# Nanobody variants against a cupin domain protein

The target was a cupin type-2 domain-containing protein from Actinomycetes. The site was made mostly of loops, bordered by strand and helix residues. All structures and effects on binding here came from computation, so they are plausible estimates rather than measurements.

Target sequence: MEDMNIPVNSPDTFGPADNESTAGMSTVRVLADAPAANPDRNVPAVSRLFQGDHANIIAFNFLPGQQLQDHKAAHPIIVQALRGTLDFTCGDETVRLEPGVAVHLPAYVIHRVDCPEDASADGNVLMLTMLTAEKV

Starting nanobody: EVQLVESGGGLVQPGGSLTLSCAASGFTVNTYSMAWYRQAPGKKRELVAGIWTNGRLYYMDSVKGRFTISRDNAKNSVYLQMNSLRAEDTAVYYCAAAEDRYVFPKRYWGQGTLVTVSS

Backbone model:
């Protein structure tokens, strides 16, 4: 049974945020501020870009063949690829993420992300928005 | 307890060869991504070579064709074969390990082994 070993991520899982919300408008430049791709593991580079009012923005940068194995988020999420190509899998369904495609999941739903071998060698950027004030 | 112990460093002339070893305990080397890093004085630590859990390899550009990373599961060890050594390869070399199922796992480092390439 795989549920005993499935990681659950919250915003704190990704370390301190680069920026936090203020009383006014906050701007997050996700492509410019995404972390550099890192080949030291089979896992994409990750950075928590923004801790805001009821939302956190996390960026991932994938190399071909890198993956986020089965995991859950402790909060509802919206996931978009801002550059390149990724495969988002939940249950038996796989959605090809490319710019213009968004996926929403409720909290605690198991999913995975795979960067295909034919994806861009220059990096593939995923924007994760965690909706952190939602009560369950 | 997870431990990584490097060995095999030393003084070698340009064009020579060395084999670095990293003996692991507290985990099985094929369940973690393993890597060699190096740090020369006054410089940032840099990734030299890596081997993922699925066997995929990475090499930094300046060592491609000269260095080979390998993994021996029976000895629970990772190796870096360094051939055609150059003065710019002089550094302390570190073995590193991290799990691939966590986005922000604890990273484990050895104490390092010094490689000096000098005539």

Numbering runs sequentially along each chain, without an antibody scheme. At the start, the nanobody's binding loops CDR2 and CDR3 gathered around the target loop from P39 to V43, where acidic D40 sat beside basic R41. Each variant was built on, and compared with, the best design so far, called the template.

1. Y102N, in CDR3, was predicted to leave binding about the same. Asparagine gave up the ring's packing against target P7 but kept the backbone hydrogen bond to target R41, while binder F104 gained contact with target F14. The ring appeared dispensable, but the template stayed as it was.

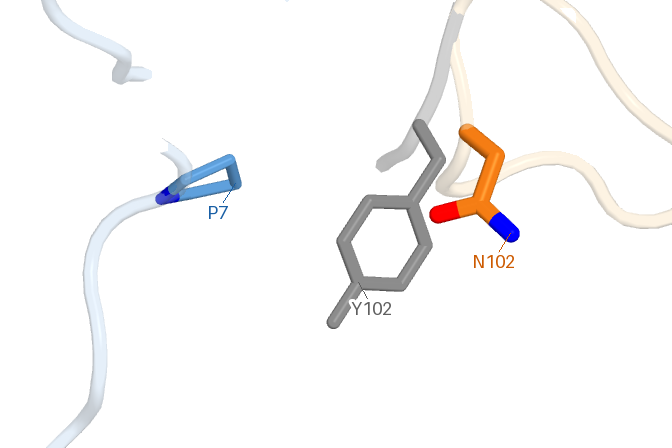
Y102N is shown near target P7, with the old side chain gray, the new one orange and target residues blue. In every panel, a dashed line is a polar contact in that particular model; the text goes by what most predictions agree on, which may be fewer bonds.

2. Y58R in CDR2 and R107D in CDR3 were together predicted to improve binding. Y58 had rested against target P39, whereas arginine hydrogen-bonded to that residue's backbone and formed a salt bridge with target D40. R107 had paired with D40 but lay near the like charge of target R41; aspartate paired with R41 instead. Other contacts shifted too, including a new hydrogen bond from binder D100 to target Q69. Better charge matching probably helped, though neither mutation could take the credit alone. Both entered the template.

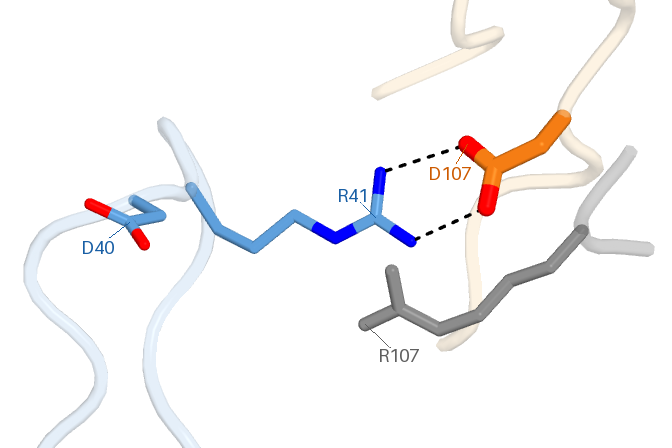
R107D is shown with target D40 and R41.

3. R56L, in CDR2, was computed to be highly unfavorable. Arginine had hydrogen-bonded to the backbone of target P64, lain against G65 and formed a salt bridge with E117. Leucine's side chain can supply neither polar interaction, which may be why the nanobody could no longer be placed reliably.

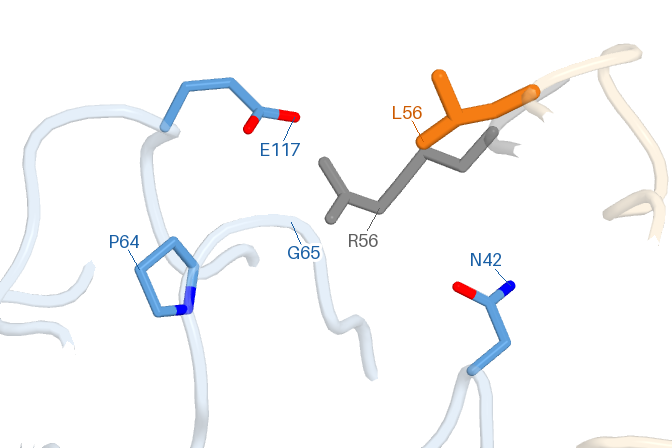
R56L is overlaid on the template's pose, near target P64, G65 and E117.

4. With D100S in CDR3, the nanobody was predicted to bind far worse. Aspartate had hydrogen-bonded to target N42 and Q69. The variant had no dependable binding position, perhaps because short, neutral serine was a poor substitute for a carboxylate between those amides.

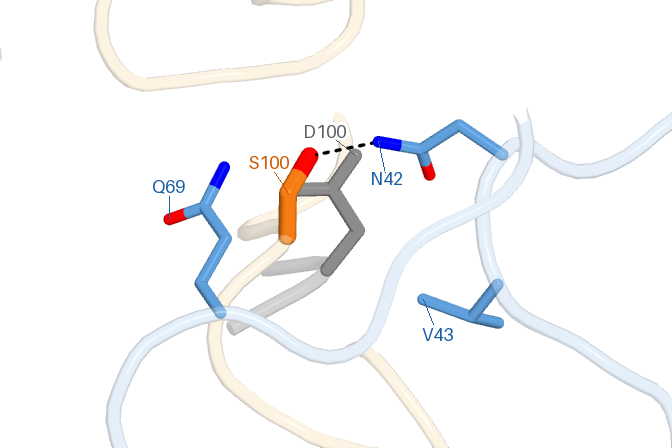
D100S is shown with target N42, V43 and Q69.

5. Combining D100E and D107Y in CDR3 made little difference to predicted binding. Glutamate packed against target N42 and V43 in place of aspartate's hydrogen bonds, while tyrosine lost the salt bridge and only grazed target R41. The two effects could have been small or could have cancelled. The pair was not kept.

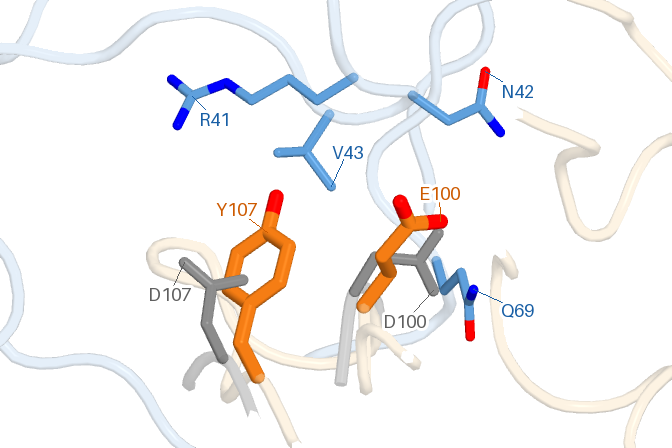
D100E and D107Y appear beside target R41, N42, V43 and Q69.

6. N54H, in CDR2, was predicted to impair binding severely. Asparagine had hydrogen-bonded to target N42 and the G65 backbone, and touched Q67. The bulkier ring may not have fitted that polar niche, although the modelled complex was too uncertain to tell.

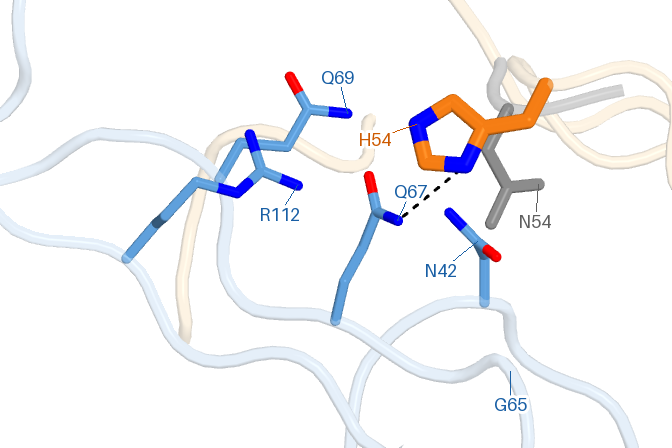
N54H is shown near target N42, G65 and Q67.

7. The CDR3 variant D100Y was predicted to bind much worse. An aromatic ring replaced the carboxylate that had bonded to target N42 and Q69, and no convincing arrangement emerged. Since small serine had also fared badly, loss of the acidic group seemed a likelier cause than size alone.

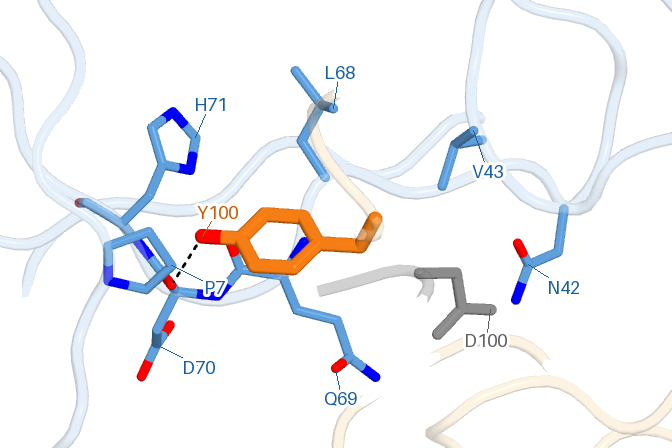
D100Y appears among target residues including N42, V43 and Q69.

8. S33R, in CDR1, was computed to be strongly unfavorable. Serine had only brushed target N42, and with arginine the nanobody's placement became uncertain. A long, positive side chain may have crowded the interface or repelled nearby target R41.

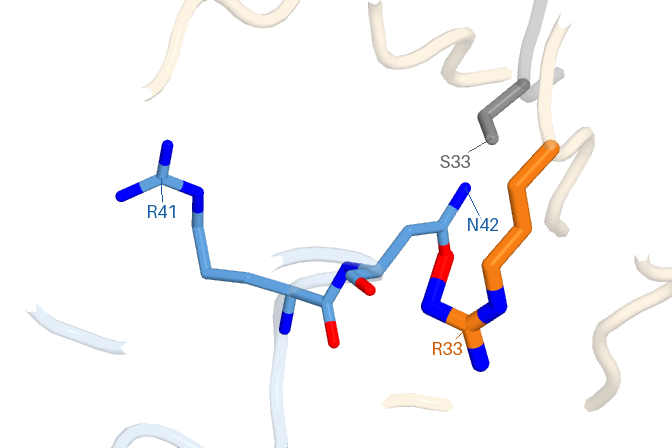
S33R is shown with target R41 and N42.

9. D100E, this time alone, was predicted to improve binding and joined the template. The longer acid kept a hydrogen bond to target N42 and reached V43, which perhaps outweighed losing its bond to Q69 and the bond from binder T53 to N42. By comparison, D107Y had apparently cancelled this gain in variant 5.

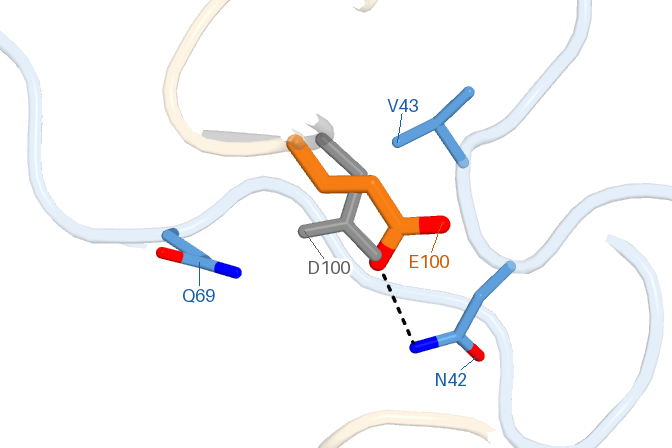
D100E is shown with target N42, V43 and Q69.

10. D107N, in CDR3, was predicted to impair binding. The salt bridge to target R41 disappeared, and asparagine found no lasting contact. Because the two side chains are similar in size, this pointed to the negative charge as the useful feature.

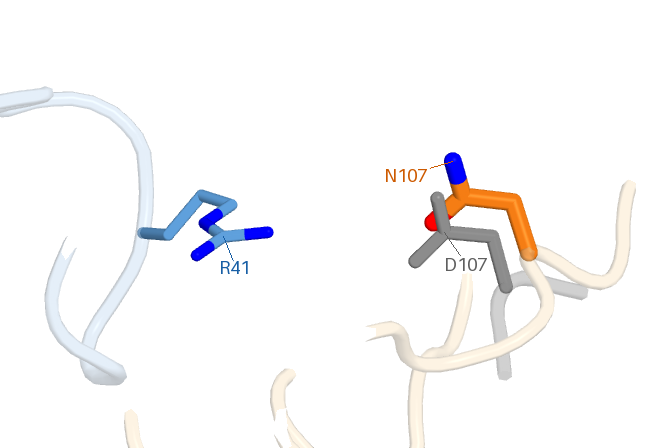
D107N appears beside target R41.

11. With R56K in CDR2 and D107G in CDR3, the nanobody was predicted to bind far worse. Lysine preserved the bonds to target P64 and E117 but not the packing on G65, and glycine lost the salt bridge to target R41. Variant 10 made that missing charge a reasonable suspect, but lysine or a more flexible loop could also have contributed.

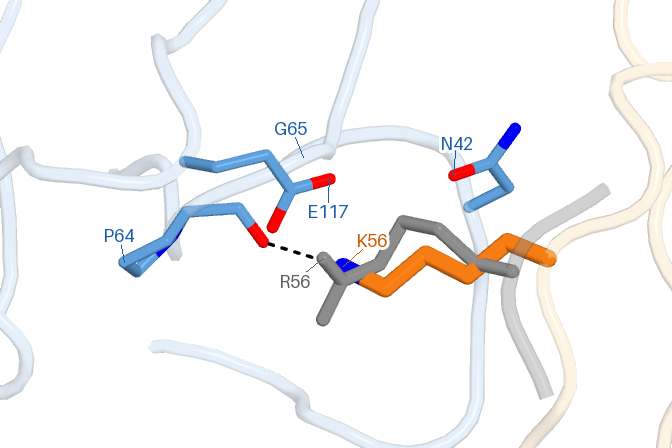
R56K is shown near target P64, G65 and E117.

12. A98I, in CDR3, was computed to be favorable and was carried forward. Alanine and isoleucine both made only glancing contact with target R41, so the contacts did not explain the gain. The branched side chain might have steadied the binder's own loop.

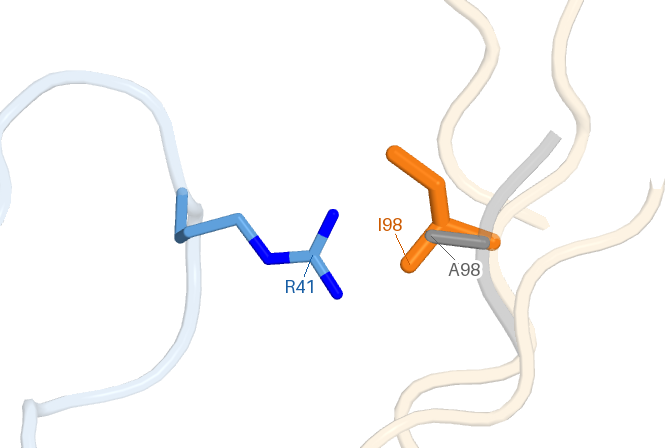
A98I appears beside target R41.

13. The CDR2 variant R56N was predicted to bind worse. Asparagine still hydrogen-bonded to target E117, but the salt bridge and the contacts with target P64 and G65 were gone. It presumably lacked the reach and charge to engage that whole patch.

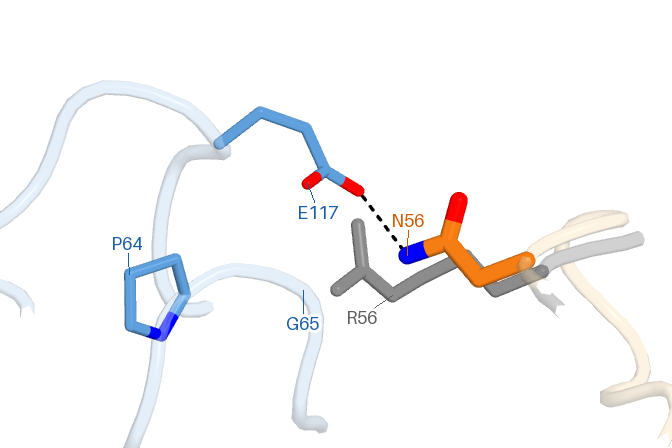
R56N is shown with target P64, G65 and E117.

14. W52F and R58S, both in CDR2, were predicted to impair binding greatly. Tryptophan had lain across target D40, R41 and N42, while arginine had bonded to P39 and D40. No trustworthy complex resulted. Shrinking both probably loosened the hold on this loop, though their separate effects remained unknown.

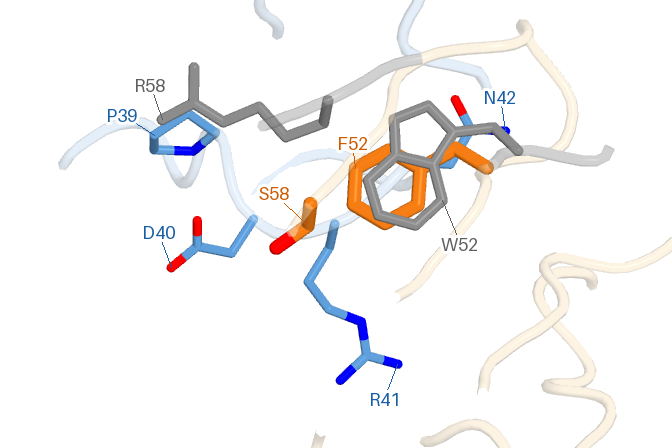
W52F and R58S are shown with target P39, D40, R41 and N42.

15. R56Y in CDR2 with F104V in CDR3 was computed to be unfavorable. Tyrosine touched and hydrogen-bonded to target E117, without arginine's salt bridge or bond to P64. Phenylalanine had covered target T13, F14 and V46, whereas valine reached only F14. Either loss could have accounted for the decline.

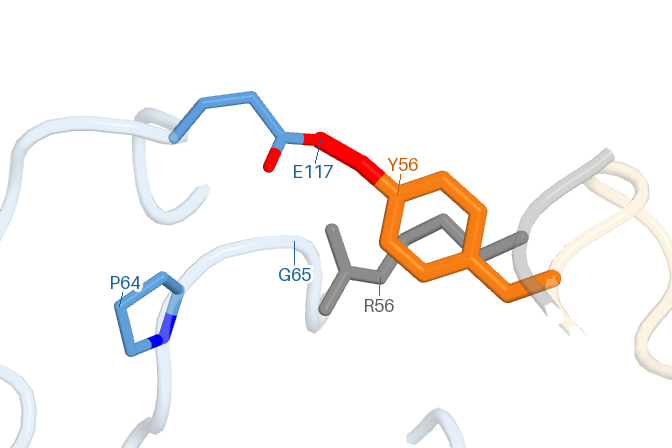
R56Y is shown with target P64, G65 and E117.

16. The variant carrying W52N in CDR2 and I98D in CDR3 was predicted to bind much worse. It gave up tryptophan's broad contact with target D40 through N42 and put a charge where isoleucine had skimmed R41. Its position on the target was unresolved, and lost nonpolar bulk at either site may have been responsible.

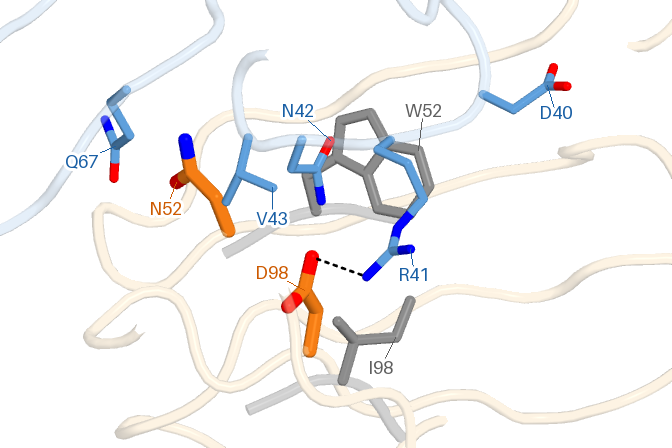
W52N and I98D appear near target D40, R41 and N42.

The best design was variant 12, which carried Y58R, A98I, D100E and R107D. It was predicted to bind far better than the start, with a confidently modelled interface.

Final sequence: EVQLVESGGGLVQPGGSLTLSCAASGFTVNTYSMAWYRQAPGKKRELVAGIWTNGRLRYMDSVKGRFTISRDNAKNSVYLQMNSLRAEDTAVYYCAAIEERYVFPKDYWGQGTLVTVSS

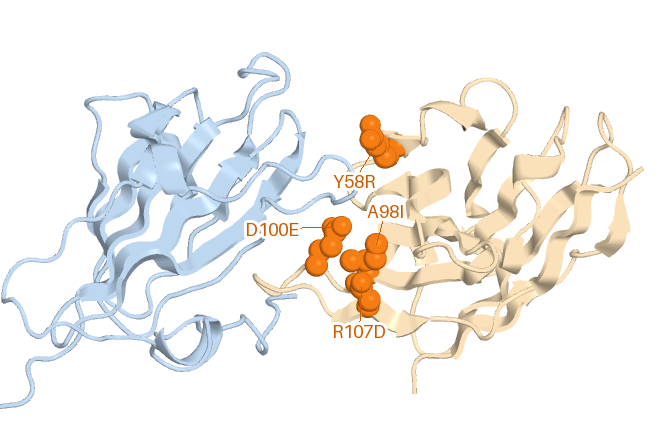
The final complex is shown with the target pale blue, the binder pale orange and the side chains changed from the start as orange spheres.

So what did this target want from a binder? The predictions favored a partner for each of the site's main charges: binder R58 for target D40, D107 for target R41, and the long R56 for target E117 and the P64 backbone. They also favored an acid at binder position 100, preferably glutamate, against target N42 and V43, and isoleucine over alanine at position 98.

Around these, binder W52 covered the central loop, N54 bonded to the target's G65 backbone, and V103 and F104 met the hydrophobic patch at target F14 and V46. Large aromatics seemed suitable at 52 and 104, though both were changed only in paired mutations, while the ring at 102 appeared optional. The predictions argued against neutral side chains at binder positions 56, 100 and 107, against histidine at 54, and against arginine in place of the small S33.